Side-chain substitutions in a nanobody directed at L-dopachrome isomerase

The target is a bacterial L-dopachrome isomerase, or possibly one domain of it. Its site is a largely helical surface on which hydrophobic side chains lie among charged ones. The binder is a nanobody of 119 residues, with three variable loops, CDR1 to CDR3. Every structure and outcome here is predicted, and none rests on a binding measurement.

Target sequence: MPMIRLQCPQEIPADVLAELSSLVAETIGKPEKYVMVVAEKADLMMSGIAGSAVYAEVKSLGGLNRVVNHELTMKICILLNDHLGIPADRIYVTFQSLVPDHWGWNGSTFG

Starting binder sequence: QVQLVESGGGLVQAGGSLRLSCGASGTIARIYAQGWYRQASGKQRELVASIDIFGTTFYADSVKGRFTISRDNAKNTVYLQMNSLKPEDTAVYYCKASLLNRRRFAGYWGQGTQVTVSS

Backbone model:
């Protein structure tokens, strides 16, 4: 069960969200039907400078490690830079592995 | 299409060095990362090192401090300097180019070059 949440001062187009869903599934190695993508418009300040930036959170039940997290960061930065012009040095990505007891779906946890 | 040609493999004694080269040709404008993977007999292919268009390098833990990846943009060539080689570094080494082409991520592989490290 992977998810990615993005906060960005500009709207992220639906086709970019679809590509984020696919790249998260492929890179983590999980079926895309388990992926959720969340996009939120937010004012961001990074290094004391407002404007073009993204904060992204990736959470998953397994499949996150040093190699995967590097690949996710690289692909997310490339995609957002190519489609939205956001500089890669203004993109933060954080990662959190969750245990089954800490992830609920359909009225229960996976624990 | 991107075509990748590896060279520089061979037989070397433990503690020795080799330098692998990977030349890229074809439609290379959309390459965002290049890297080296290796596959030992009976094992899965694993990432060894990569370099992206931002200049950021990444190394597998098993080679960190011994291997160095670099890129010559003028020659469209990526190098892997392999120092302090160990028998466990024996594998076929593959060059990979990663592209974002018309909103799709794709990877292209070279044919591979054998590296053999004798004890």
């Amino acid at each position: 069960m992977p998810m990615i949440r993005l906060q960005c001062p500009q709207e992220i187009p639906a086709d970019v969200l679809a590509e984020l869903s696919s790249l998260v599934a492929e890179t983590i190695g999980k079926p895309e039907k388990y992926v959720m993508v969340v996009a939120e418009k937010a004012d961001l300040m990074m290094s004391g400078i407002a404007g073009s930036a993204v904060y992204a959170e990736v959470k998953s039940l397994g499949g996150l490690n040093r190699v995967v997290n590097h690949e996710l960061t690289m692909k997310i930065c490339i995609l957002l830079n190519d489609h939205l012009g956001i500089p890669a040095d203004r993109i933060y990505v954080t990662f959190q592995s969750l245990v089954p007891d800490h992830w609920g779906w359909n009225g229960s946890t996976f624990g | 299409q991107v075509q990748l040609v590896e060279s520089g493999g061979g037989l070397v004694q433990a503690g020795g060095s080799l330098r692998l080269s990977c030349g890229a040709s074809g439609t290379i404008a959309r390459i965002y990362a290049q890297g080296w993977y290796r596959q030992a007999s009976g094992k899965q292919r694993e990432l060894v090192a990569s370099i992206d268009i931002f200049g950021t390098t990444f190394y597998a833990d098993s080679v960190k401090g011994r291997f160095t990846i670099s890129r010559d943009n003028a020659k469209n060539t990526v190098y892997l300097q392999m120092n302090s080689l160990k028998p466990e570094d024996t594998a076929v080494y593959y060059c990979k180019a990663s592209l974002l082409n018309r909103r799709r991520f794709a990877g292209y592989w070279g044919q591979g070059t054998q590296v053999t490290v004798s004890s």

Residues are numbered sequentially along each chain, without an antibody numbering scheme. At the start, the binder's CDR1 lies against target Met74, Ile78 and Asp82. CDR2 spans the surface from target Arg66 to Ala88, and CDR3 reaches target Asp15, Glu19, Leu23 and the stretch from Lys75 to His83. Each mutant is made from the baseline, the best design so far, and compared with it.

1. The mutant with aspartate 52 changed to asparagine is predicted to engage the target more strongly than the baseline does. Both CDR2 side chains rest against target Met74, and binder Phe54 now also reaches target Cys77. The amide keeps the shape of aspartate without its charge, so it is probably less costly to shield from water beside a methionine. Asn52 enters the baseline.

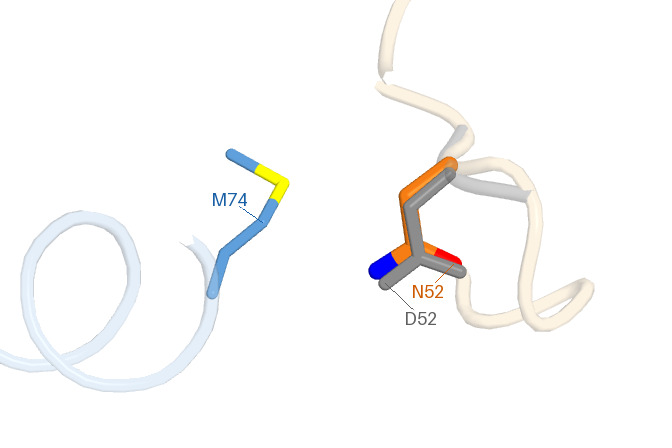
Aspartate 52 to asparagine beside target Met74, with the old side chain gray, the new one orange and target residues blue. Here and below, any dashes link polar atoms that lie close in one sampled model; the text counts only contacts that most of the models share.

2. Once arginine 103 is changed to lysine, the binder is expected to grip about as tightly as the baseline. In CDR3, the arginine touches target Asp15 and forms a salt bridge with target Glu19. The lysine bridges to Asp15 instead and lies against target Glu19 and His83, while binder Phe105 gains contact with Glu19. One ion pair apparently substitutes for another, and Arg103 stays.

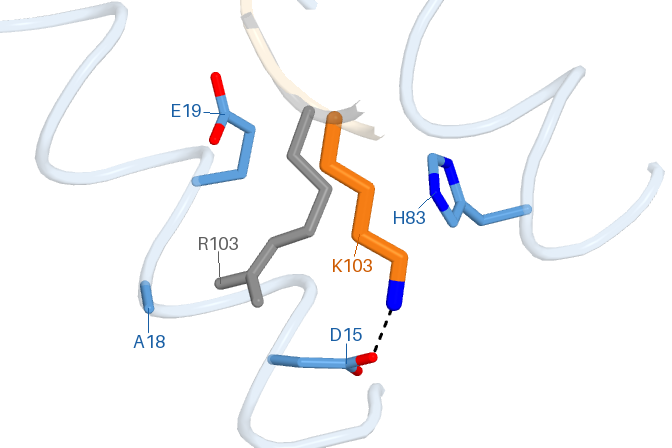
Arginine 103 to lysine, with target Asp15, Ala18, Glu19 and His83.

3. Tyrosine 59 to phenylalanine, combined with arginine 103 to lysine, gives a mutant probably indistinguishable from the baseline in predicted binding. Residue 59, in CDR2, hydrogen bonds to target Arg66 through its backbone, so the bond survives removal of the hydroxyl. Lys103 again pairs with target Asp15 in place of Glu19. Neither substitution is kept.

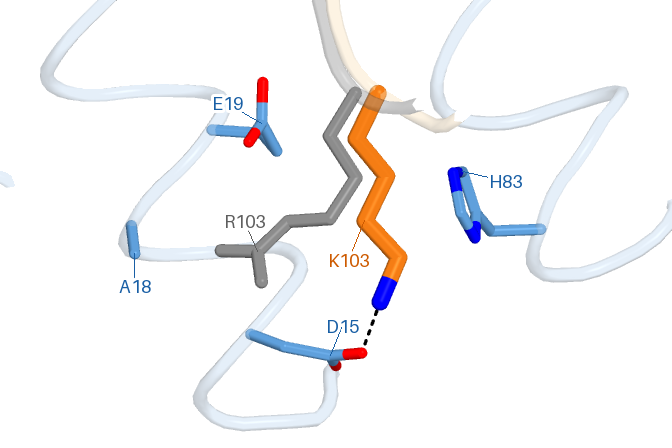
Arginine 103 to lysine in the double mutant, with target Asp15, Ala18, Glu19 and His83.

4. It would seem that phenylalanine 58 to arginine leaves predicted affinity far lower. The CDR2 ring lies against target Arg66, Val67 and His70, whereas the mutant cannot be placed reliably on the target. Losing the ring and bringing a positive charge near Arg66 may both contribute. Phe58 stays.

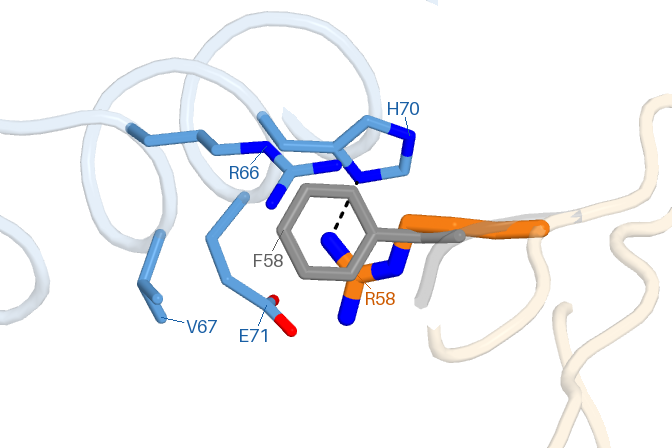
Phenylalanine 58 to arginine, with target Arg66, Val67, His70 and Glu71.

5. Were the binder to take on phenylalanine 58 to serine, the predicted result would be a large loss of binding. Again no dependable complex emerges. Serine is small and uncharged, so repulsion cannot explain both results at this position. The likelier common cause is removal of the broad nonpolar face that covers target Arg66, Val67 and His70. The baseline is unchanged.

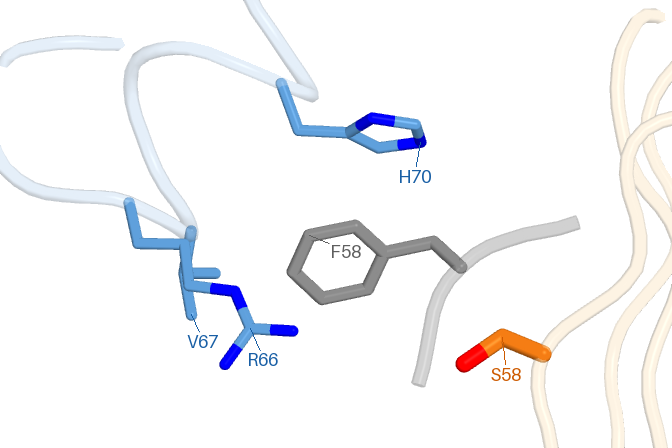
Phenylalanine 58 to serine, with target Arg66, Val67 and His70.

6. The leucine 100 to tyrosine mutant engages the target more strongly than the baseline in the model. The CDR3 leucine touches target Ile78 and Leu79. Tyrosine keeps Ile78, trades Leu79 for target Asp82, and hydrogen bonds to target Glu19 and His83. A longer side chain with a polar tip appears to suit this boundary between hydrophobic and charged surface. Tyr100 is carried forward.

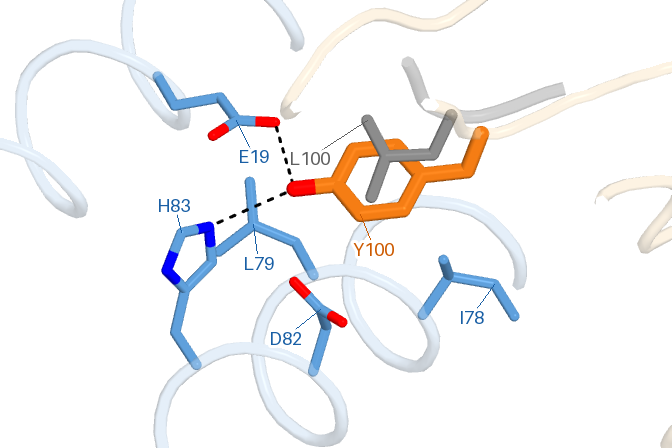
Leucine 100 to tyrosine, with target Glu19, Ile78, Leu79, Asp82 and His83.

7. With arginine 104 changed to histidine, the predicted grip is about as tight as the baseline's. Neither side chain at this CDR3 position makes a lasting contact with the target. Binder Arg30 and Arg102 pick up interactions with target Asp82, but these bring no evident gain. Arg104 remains.

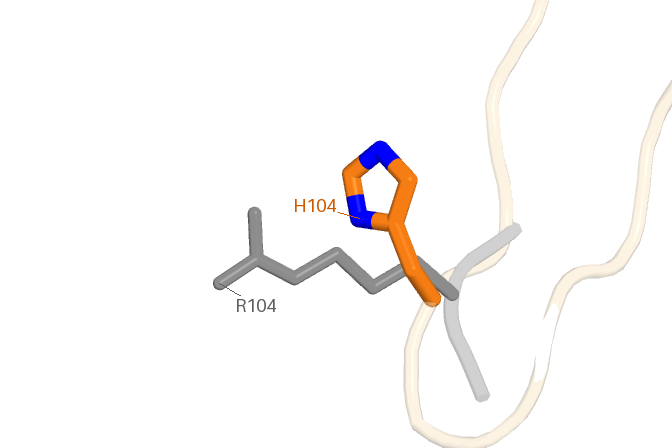
Arginine 104 to histidine, with no target residue near enough to be drawn.

8. Tyrosine 32 to arginine, together with threonine 56 to glycine, gives a mutant that is probably tighter than the baseline, by prediction. In CDR1, arginine lies against target Ile78 as tyrosine does. In CDR2, glycine gives up the threonine's glancing contact with target His70. Binder Leu47 also loses target Val67, and binder Ile53 loses Ile78. These contacts do not explain the gain, and neither substitution can be credited alone. Both join the baseline.

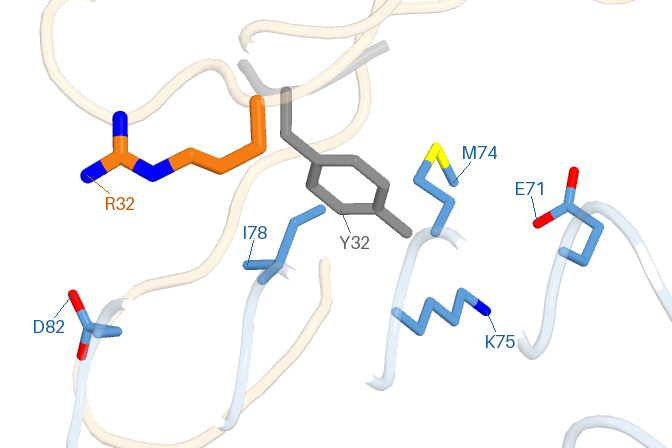
Tyrosine 32 to arginine, with target Glu71, Met74, Lys75, Ile78 and Asp82.

9. Phenylalanine 54 to threonine appears to leave computed affinity far lower. This CDR2 ring fits against target Cys77, Ile78, Asn81 and Ala88, and without it the position of the binder becomes uncertain. A short, partly polar side chain presumably cannot cover this mostly hydrophobic patch. Phe54 is retained.

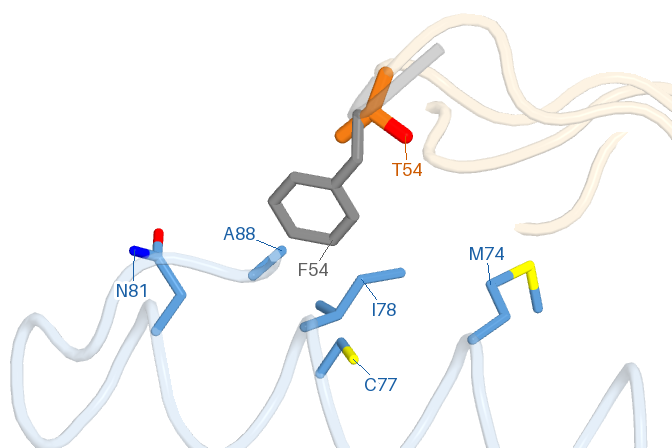
Phenylalanine 54 to threonine, with target Met74, Cys77, Ile78, Asn81 and Ala88.

10. Changing tyrosine 100 to glycine would, by prediction, bring a large loss of binding. The hydrogen bonds to target Glu19 and His83 disappear, as does the packing against target Ile78 and Asp82. Binder Arg103 also loses its salt bridges to target Asp15 and Glu19. This suggests that the side chain at 100 both fills space at the interface and steadies the neighboring part of CDR3. Tyr100 stays.

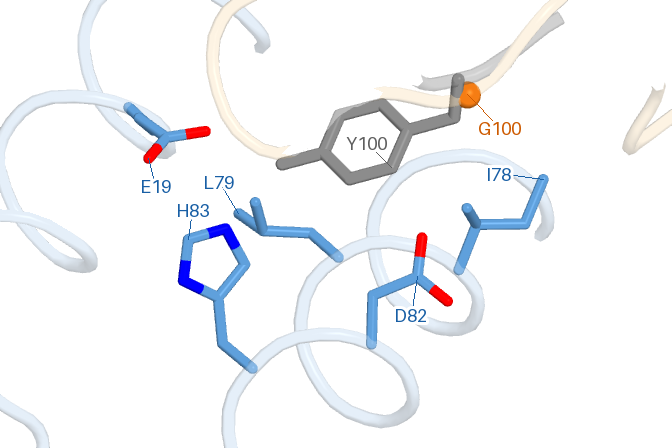
Tyrosine 100 to glycine, with target Glu19, Ile78, Leu79, Asp82 and His83.

11. The mutant combining asparagine 52 to leucine with phenylalanine 58 to aspartate is predicted to engage the target far less strongly than the baseline. The original residues meet target Met74 and the patch of Arg66, Val67 and His70, respectively, but the mutant has no trustworthy binding position. Aspartate might in principle pair with Arg66, yet the result resembles the other losses of Phe58. The effect of Leu52 cannot be separated, and both substitutions are dropped.

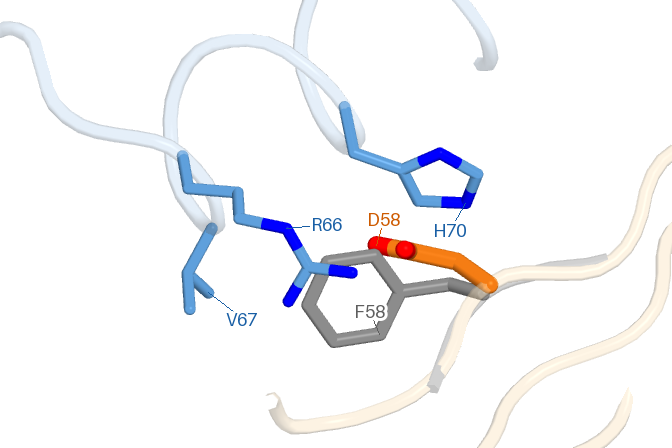
Phenylalanine 58 to aspartate, with the mutant laid onto the earlier design's pose beside target Arg66, Val67 and His70.

12. Once serine 50 becomes asparagine, the binder is expected to hold the target about as tightly as the baseline does. The CDR2 serine grazes target His70, and asparagine only brushes His70 and target Met74. Binder Arg103 meanwhile loses touch with target His83. Such marginal contacts seem to count for little, and Ser50 remains.

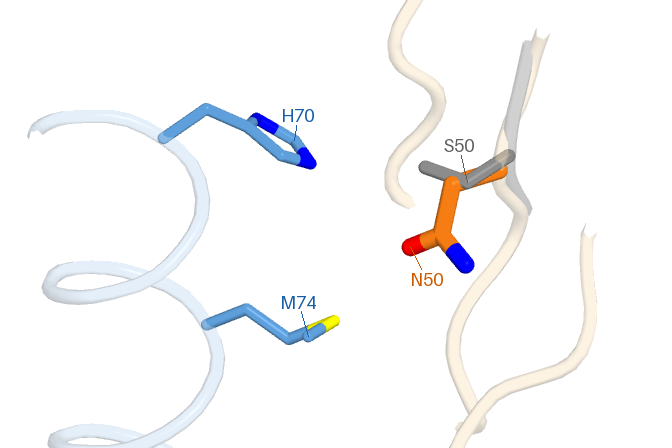
Serine 50 to asparagine, with target His70 and Met74.

13. Serine 98 to leucine yields a mutant whose modelled binding is probably tighter than the baseline's. The CDR3 serine makes no persistent contact, whereas leucine reaches target Lys75. Lysine has a hydrocarbon stem below its charged tip, and covering that stem plausibly accounts for the gain, which comes even though binder Arg103 loses its salt bridge to target Glu19. Leu98 enters the baseline.

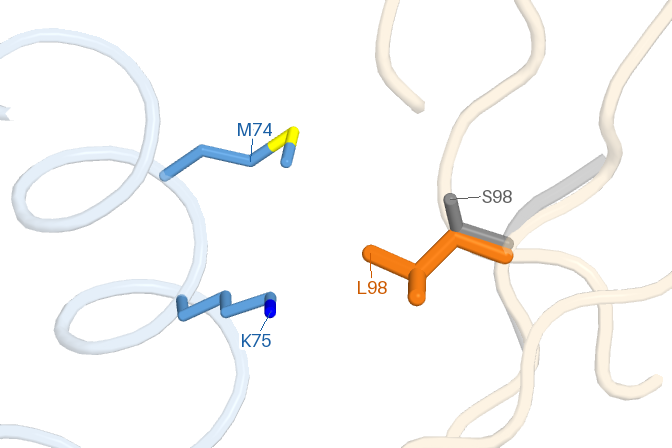
Serine 98 to leucine, with target Met74 and Lys75.

14. It would seem that glutamine 34 to methionine leaves predicted affinity where it was. Neither CDR1 side chain holds a contact with the target. Binder Tyr100 gains target Leu79 while binder Ala33 loses target Met74, small shifts that may offset each other. Gln34 is kept.

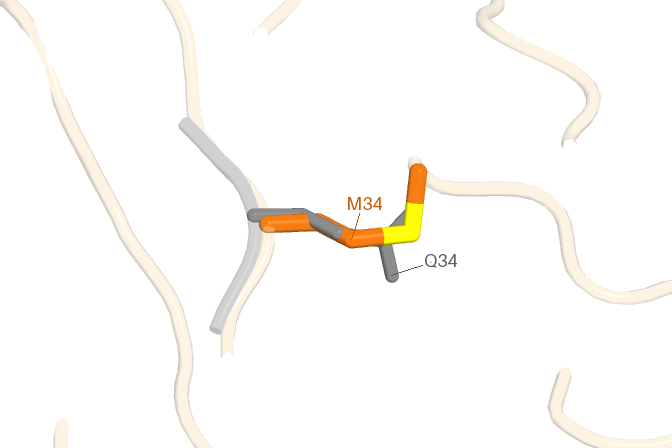
Glutamine 34 to methionine, with no target residue within drawing range.

15. Were arginine 103 changed to histidine, the predicted result would be essentially no change in binding. In this baseline the arginine forms a salt bridge with target Asp15 and touches target His83, while histidine merely skims target Glu19. The ion pair therefore seems dispensable, perhaps because water competes well for charges at the edge of the site. Arg103 stays.

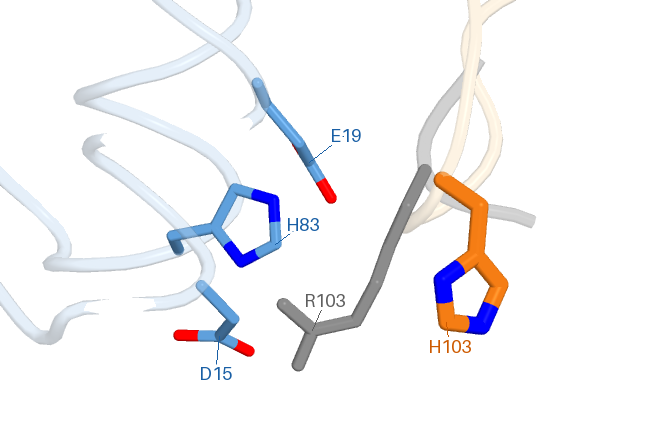
Arginine 103 to histidine, with target Asp15, Glu19 and His83.

16. The tyrosine 59 to glutamine mutant is computed to engage the target about as strongly as the baseline. The backbone hydrogen bond to target Arg66 persists, as it does with phenylalanine. Even the aromatic ring appears unnecessary when the main chain makes the contact. Tyr59 remains.

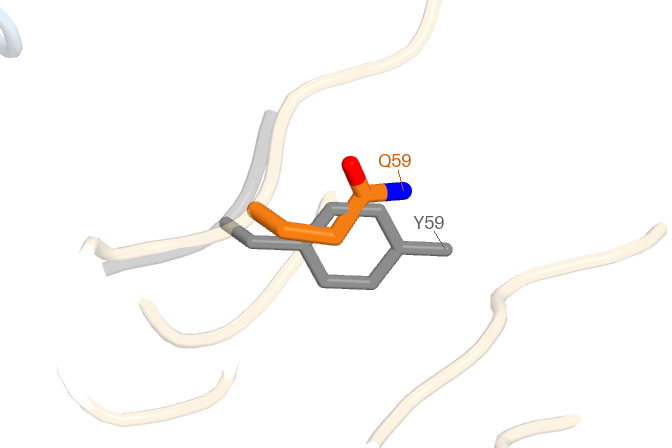
Tyrosine 59 to glutamine, with no target residue close enough to be drawn.

17. With isoleucine 28 changed to threonine, the expected grip matches that of the baseline. This CDR1 position has no stable target contact in either form, so its added polarity probably matters little. Binder Tyr100 gains a contact with target Leu79 without evident benefit. Ile28 is retained.

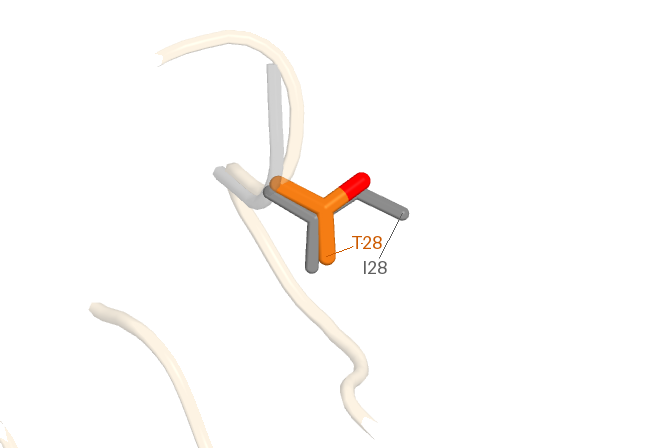
Isoleucine 28 to threonine, with no target residue near enough to appear.

18. Tyrosine 100 to methionine is probably indistinguishable from the baseline in predicted affinity. Methionine lies against target Leu79, giving up the hydrogen bonds to target Glu19 and His83 and the contacts with target Ile78 and Asp82. Elsewhere, binder Arg32 forms a salt bridge with Asp82, and binder Tyr37 hydrogen bonds to target Glu71. The tyrosine's hydrogen bonds thus seem replaceable when a long side chain remains and other contacts compensate. Tyr100 stays.

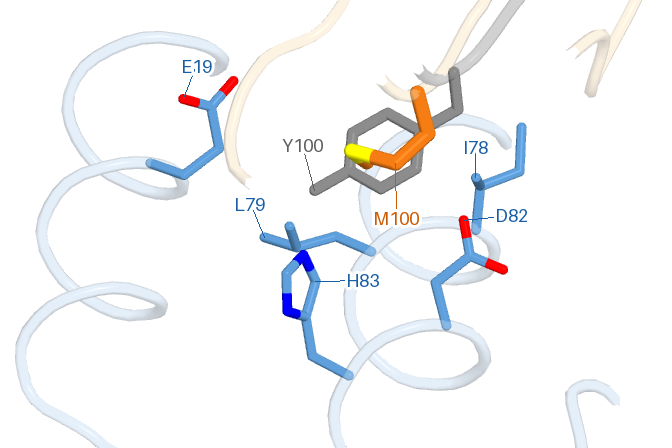
Tyrosine 100 to methionine, with target Glu19, Ile78, Leu79, Asp82 and His83.

The best design overall is mutant 13, which carries Arg32, Asn52, Gly56, Leu98 and Tyr100. It is predicted to bind far better than the starting nanobody, and its interface is modelled with confidence.

Final binder sequence: QVQLVESGGGLVQAGGSLRLSCGASGTIARIRAQGWYRQASGKQRELVASINIFGGTFYADSVKGRFTISRDNAKNTVYLQMNSLKPEDTAVYYCKALLYNRRRFAGYWGQGTQVTVSS

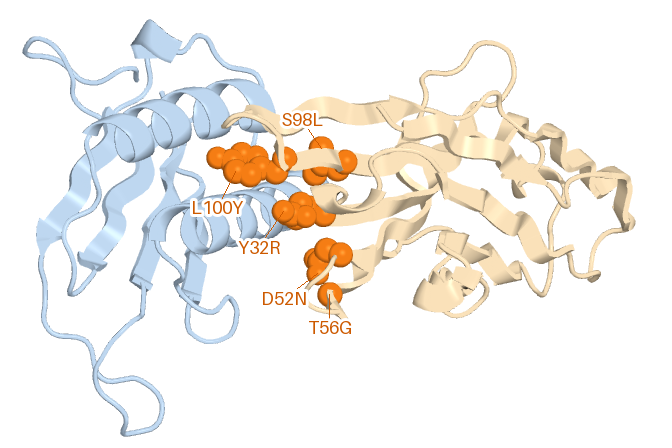
The whole final complex, with the target pale blue, the binder pale orange and the side chains that differ from the start as orange spheres.

The predictions favor a binder that covers the target's helical face with large side chains. In CDR2, they favor phenylalanine at 54, against target Cys77, Ile78, Asn81 and Ala88, and at 58, against target Arg66, Val67 and His70. Beside target Met74, neutral asparagine at binder position 52 is preferred to aspartate. In CDR3, they favor leucine at 98 against target Lys75 and a long side chain at 100, where tyrosine improves on leucine and methionine does about as well as tyrosine. Arg32 and Gly56 are supported only as a pair. Binder Phe105 against target Leu23, Lys75 and Ile78, binder Ala33 against Met74, and the salt bridge from framework Asp61 to target Arg66 also form part of the interface, though their importance is untested.

Binder positions 28, 34, 50, 59, 103 and 104 tolerate the substitutions tried, and the salt bridges from 103 appear to add little. The changes to avoid, on these predictions, are replacing the ring at 54 with a small polar residue, replacing the ring at 58 with a small or charged one, and removing the side chain at 100.